Interviewer: The target is a helix-turn-helix XRE-family like protein from Vibrio.

Target sequence: MFALYLKQLRTEKGLTQRGLCTVLNLADKDFASIDSVTVSRWERGSTEPHITKAIKVLRVLTQDLRPFLSMIPTREQDDVISKLSYEKFESAVAGIRSASYVHTEAFHNDLIVEKTIDLQQDKNALQNIKNFIQTSKSGYPGLINLDFENLYRNKKLLLKLYINPNRNEFVGHNLAMLFNAQELAIELTTPHKTLPFYKAKGYSNKDPLAICSLSRFAANQQAFDRIHSDFVNYVASHSNIHFYYHYLHNEILLDYMVEIGAEKVGFDTPDKHGKIKIGKETFRNCLLKINTENILSRPEIIRLLKKKPKAEP

Starting binder: SEEIARLEAEFQDLKQQVLALARKLLDLEDQGMESPEDVAEFNRLMVEFKATKKRRREVYERLQEAKKRA

Structure prediction before any mutation:
Amino acid sequence: MFALYLKQLRTEKGLTQRGLCTVLNLADKDFASIDSVTVSRWERGSTEPHITKAIKVLRVLTQDLRPFLSMIPTREQDDVISKLSYEKFESAVAGIRSASYVHTEAFHNDLIVEKTIDLQQDKNALQNIKNFIQTSKSGYPGLINLDFENLYRNKKLLLKLYINPNRNEFVGHNLAMLFNAQELAIELTTPHKTLPFYKAKGYSNKDPLAICSLSRFAANQQAFDRIHSDFVNYVASHSNIHFYYHYLHNEILLDYMVEIGAEKVGFDTPDKHGKIKIGKETFRNCLLKINTENILSRPEIIRLLKKKPKAEP
Amino acid sequence: SEEIARLEAEFQDLKQQVLALARKLLDLEDQGMESPEDVAEFNRLMVEFKATKKRRREVYERLQEAKKRA
Repeated sequence: MFALYLKQLRTEKGLTQRGLCTVLNLADKDFASIDSVTVSRWERGSTEPHITKAIKVLRVLTQDLRPFLSMIPTREQDDVISKLSYEKFESAVAGIRSASYVHTEAFHNDLIVEKTIDLQQDKNALQNIKNFIQTSKSGYPGLINLDFENLYRNKKLLLKLYINPNRNEFVGHNLAMLFNAQELAIELTTPHKTLPFYKAKGYSNKDPLAICSLSRFAANQQAFDRIHSDFVNYVASHSNIHFYYHYLHNEILLDYMVEIGAEKVGFDTPDKHGKIKIGKETFRNCLLKINTENILSRPEIIRLLKKKPKAEP
Repeated sequence: SEEIARLEAEFQDLKQQVLALARKLLDLEDQGMESPEDVAEFNRLMVEFKATKKRRREVYERLQEAKKRA
């Protein structure tokens, strides 16, 4: 699987095995000592790198990792993603968090689709998002003060709307931003420890990028599945995104993220009602950073890639 | 029409009421709700929230139907 796909990508790029070694040596310090013997063994299948290393190698050659990831077998199993979605929609507070959306409470297997925002016609969708952010209290500091229309027009905001087209109802959103990964890491070591929204940028394949999740809402399980499948597909098809940042208040998601390799890189002020414990203090929220290869290698995440509805076009 | 304007005004009012109730409920949850008084207030607000949300949905549906006829 890795062997054949690596060979395919190398030959498509017109590289010899030695040429590939040079490309890898220059692309990543962890690959500085890879030689043609190693590449030859990989392409013959006599040795196989760990899946996170395989992802890091392949993203040097391609922006779209999905052909590789889709070949990895996965089994239907209980996982933290299923547990989190169950708790989200079965909790006593589920209806409270949906307050900004006017949607039908019960779906009849309706397909949920992504909608490209029309800034003139979809003013209610932007207002739903703003109301959600104001109500949730778990949003990233300063998010409510952003001019979403201007940021979207300037390609500084990834804004996805989700609609039940049979009812013409908005049922969710996903907001994210991209940053230069090294610049963001430096900015977050300063005393302010806030996202530098003014430095958000569009996707490019030059310097490594980080994606920051800003706000995400799903009205029901169908919207949840679609939104998360789309997000994972986006990251998997934009391989220059090397890091994922998430500002979260959910202790279960925090523990999961740390278990798969996330680093705690920021905190709000201590709050005795917070659920996140760091030493002797508690916090409401924590900013996490994780390598995307750690996320994309997880069976539960690869399964989300395969959940995409087959609705055309 | 006068019906559409009335329904629109009622919808916007109910929308603001639902959001205000949601904020109060989330504020109580964030504080931990350790006292019996806080739990009782949460339960009272939840009843009001569900009723107001249901009314907002009813007005919304009538508003959409009225707009479709216009």

Structures and outcomes here are all computed, with nothing measured in a lab.

The first variant is K15H+Q31N. Binder K15 grazes the target's Q127 and N131, and binder Q31 hydrogen-bonds to the backbone of target H273. What happens?

Designer: The pair is predicted to be harmless, and the baseline stays. H15 rests against target S100, and N31 keeps the backbone bond, which a shorter amide can apparently still reach.

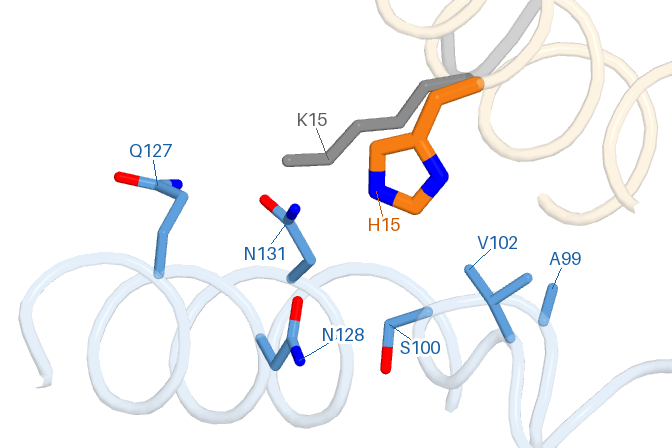
K15H, with the old side chain gray, the new one orange, and target residues including S100, Q127 and N131 blue. These views use one predicted model apiece and draw its polar contacts as dashes; the text counts only contacts that most of the models share.

Interviewer: What about F11T+L26Q? F11 lies against target V102, and L26 against target I96 and T135.

Designer: Computed binding goes down sharply. T11 has no lasting contact, and Q26 only brushes the leucine's partners. Both substitutions trade hydrophobic surface for polar groups, so either could be responsible.

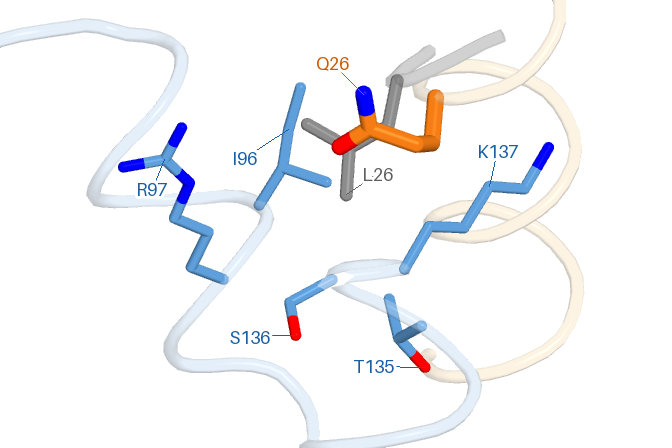
L26Q beside target I96, R97 and T135.

Interviewer: In G32M+R56Y, loop residue G32 starts out skimming target H273. R56 touches target V102 and hydrogen-bonds to the backbone of A99 and Y101.

Designer: This ranks far worse, and the binder cannot be placed reliably. Tyrosine probably cannot replace arginine's bonds to backbone carbonyls, though the loop may also need glycine's flexibility.

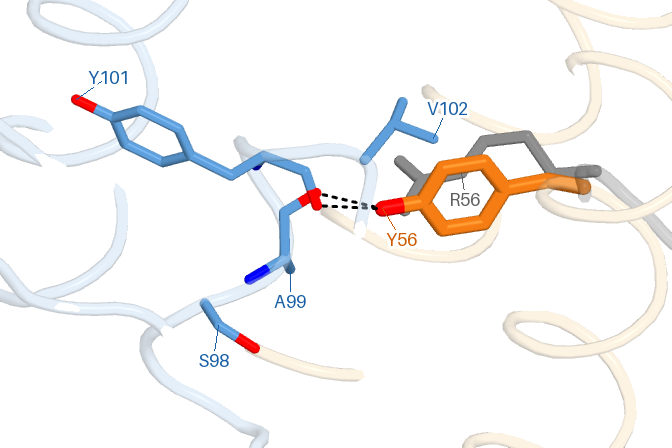
R56Y near target A99, Y101 and V102.

Interviewer: And D27Q+F49V? D27 forms a salt bridge with target K137, and F49 covers target G95, I96 and A99.

Designer: It is far inferior by the score. Neither new residue holds a contact. Glutamine lacks the charge and valine the reach, and either loss could matter.

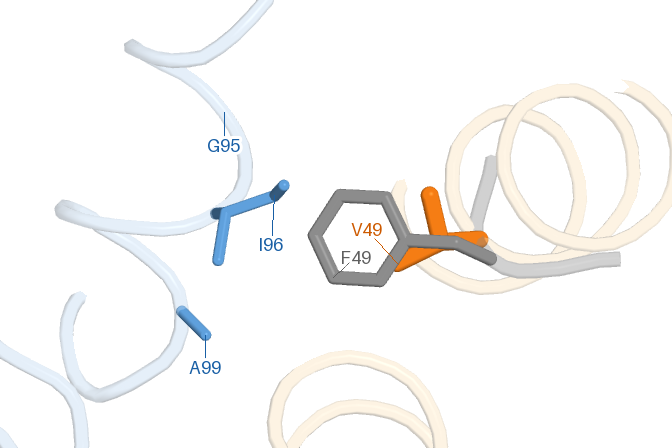
F49V facing target G95, I96 and A99.

Interviewer: Take L25Y+R57L. L25 touches target I96, while R57 hydrogen-bonds to target T104 and pairs with E169.

Designer: That is predicted to be harmful. Y25 reaches target V93 as well as I96, and L57 leans on T104 without the polar bonds. Binder F42 loses I96, so tyrosine may be crowding that patch.

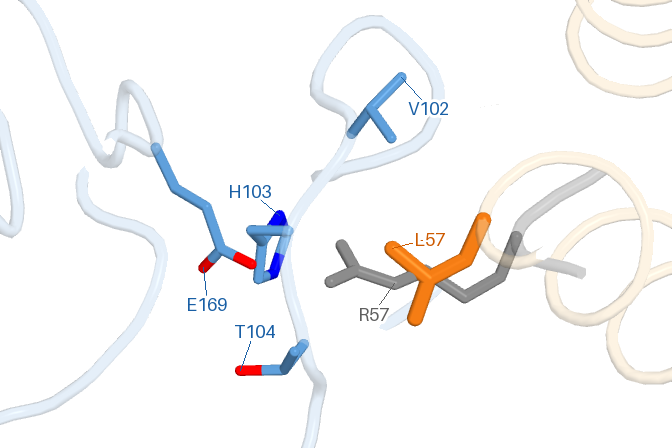
L25Y's companion R57L, near target T104 and E169.

Interviewer: How does R57M+Y60R fare? R57 has those same bonds, and Y60 sits against target V102.

Designer: Computed binding is about unchanged, so the baseline stands. M57 lies along target H103 and T104, while R60 takes over the salt bridge to E169, which may offset its loss at 57.

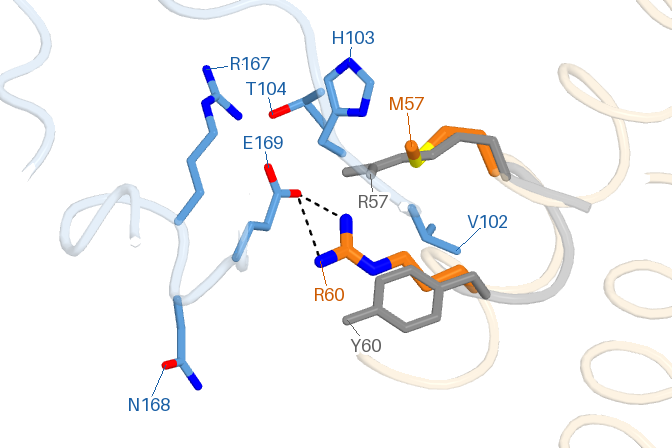
R57M+Y60R near target H103, T104 and E169.

Interviewer: Consider L26K+E29P, where L26 contacts target I96 and T135, and E29 contacts target V93.

Designer: The variant ranks much worse. K26 keeps I96 but trades T135 for S136, and P29 only grazes target H273. A charge beside a hydrophobic patch and a proline in a helix are both plausible causes.

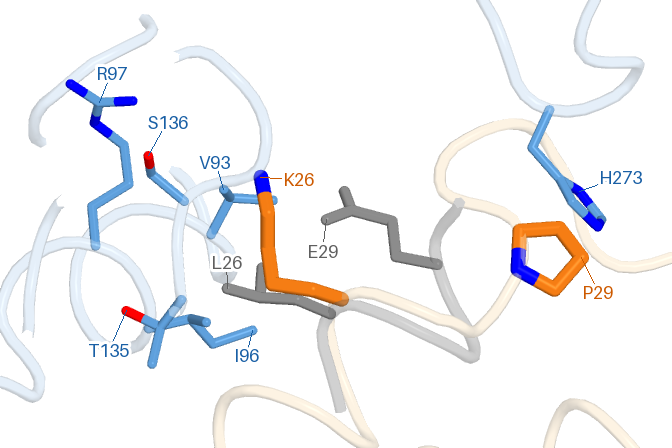
L26K+E29P with target V93, I96, T135 and S136.

Interviewer: What of A22I+F42W? A22 hardly reaches target I96, A99 and T135, and F42 rests on I96.

Designer: This is superior by the score and becomes the baseline. I22 nestles against target I96, A99, S100 and T135, while W42 stays on I96. Isoleucine likely fills space that alanine leaves empty, although tryptophan may contribute. Binder F11 also shifts from target V102 to H103.

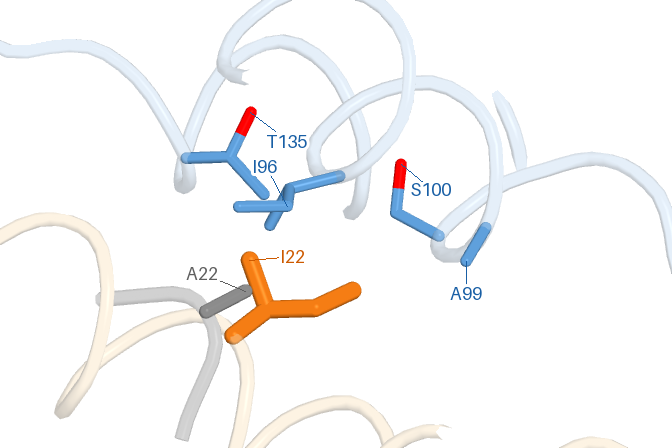
A22I among target I96, A99, S100 and T135.

Interviewer: On that baseline comes L19P+Q64K. L19 lies against target S100 and N131, and Q64 brushes target N168.

Designer: Predicted binding falls steeply, even though K64 hydrogen-bonds to the backbone of target R167. P19 keeps only N131, and binder L26 loses I96. Proline probably distorts the first helix.

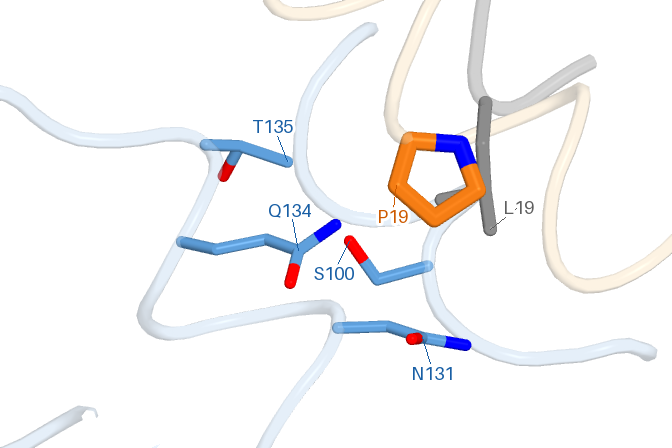
L19P near target S100 and N131.

Interviewer: And L26F+R56G? L26 now sits among target V93, I96, R97 and T135. R56 bonds to target H103 and the backbone of A99 and V102.

Designer: It is predicted to be very harmful. F26 touches I96, R97 and S136, but G56 holds nothing. Losing arginine's bonds and adding a helix-weakening glycine could explain this, so phenylalanine's own effect is unclear.

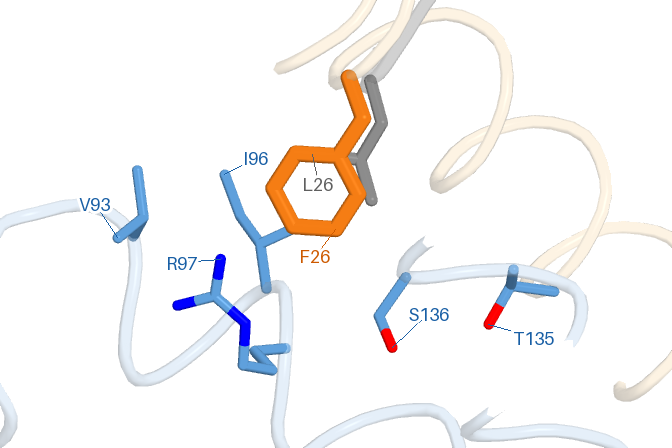
L26F with target I96, R97 and S136.

Interviewer: L26N+K53V changes the same leucine, along with K53, which rests on target A99.

Designer: That ranks far below the baseline. N26 bonds to the backbone of target T135 and touches K137, while V53 scarcely reaches A99. Binder D27 loses its salt bridge. The new hydrogen bond seems a poor exchange for leucine's packing, though valine may also hurt.

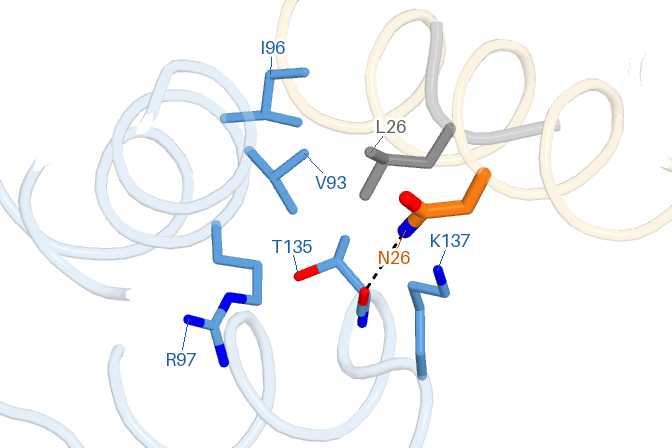
L26N near target I96, T135 and K137.

Interviewer: What does K15L+L26T do? K15 now lies against target H103, and L26 has its contacts from V93 to T135.

Designer: Computed binding goes down. L15 makes only glancing contacts. T26 touches target R97 and bonds to the T135 backbone, but leaves V93 and I96, suggesting again that polar bonding cannot replace hydrophobic packing here.

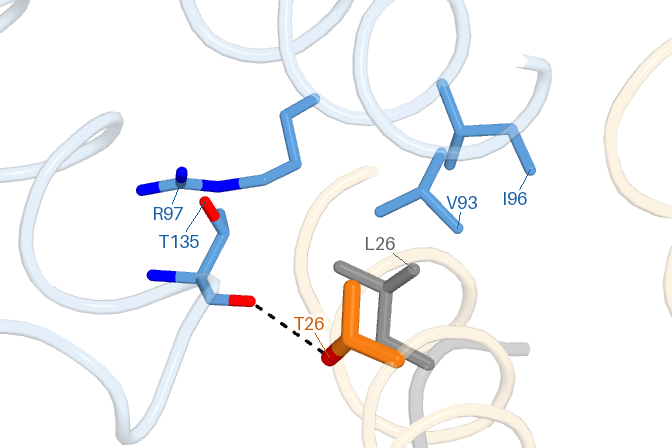
L26T with target I96, R97 and T135.

Interviewer: In L25R+Y60E, the old L25 touches target I96. Y60 lies along target H103 and T104 and bonds to the N168 backbone.

Designer: The result is greatly inferior by the score, with no dependable binding position. R25 would bring charge to a hydrophobic patch, and E60 might repel target E169, which arginine at 60 pairs with.

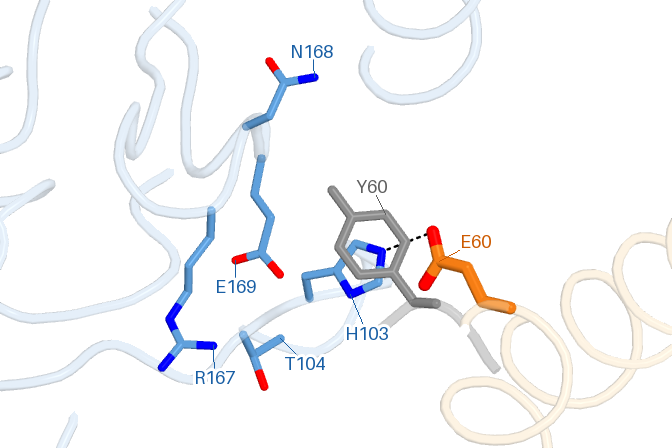
Y60E near target H103, T104, N168 and E169.

Interviewer: What about K15N+R57A? K15 touches target H103, while R57 runs along target H103, T104 and E105, forming a salt bridge with E105.

Designer: The pair is predicted to be helpful and is carried forward. N15 skims target H103 and N131, A57 touches T104, and binder E61 gains a salt bridge with target R167. Removing R57 may free E61, but the contacts do not clearly explain the gain.

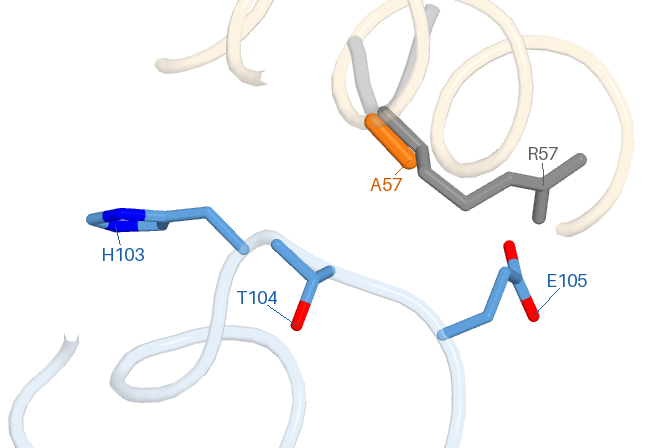
R57A beside target H103, T104 and E105.

Interviewer: Which design is best overall?

Designer: The one carrying K15N+A22I+F42W+R57A, which ranks far better than the start and has a confidently predicted interface.

Final binder: SEEIARLEAEFQDLNQQVLALIRKLLDLEDQGMESPEDVAEWNRLMVEFKATKKRRAEVYERLQEAKKRA

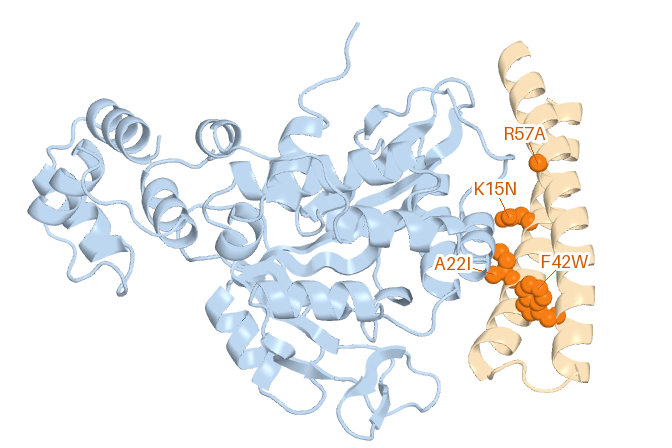
The final complex, with the target pale blue, the binder pale orange, and side chains that differ from the start as orange spheres.

Interviewer: What does this target want from a binder?

Designer: The predictions favor hydrophobic side chains around target I96, A99 and T135, supplied by binder I22, L25, L26, W42, M46 and F49. Binder L19 covers target S100 and N131, while the aromatic F11 and Y60 meet target H103.

They also favor arginine at binder 56 for bonding to the target backbone, and acids at binder 27, 30 and 61 facing target K137, R284 and R167. Binder positions 15 and 57 need not be positively charged.

Substitutions come in pairs, so individual blame is uncertain, but the predictions argue against replacing binder L26 or R56, shrinking F11 or F49, placing a positive charge at 25 or a negative one at 60, and putting proline in the first helix.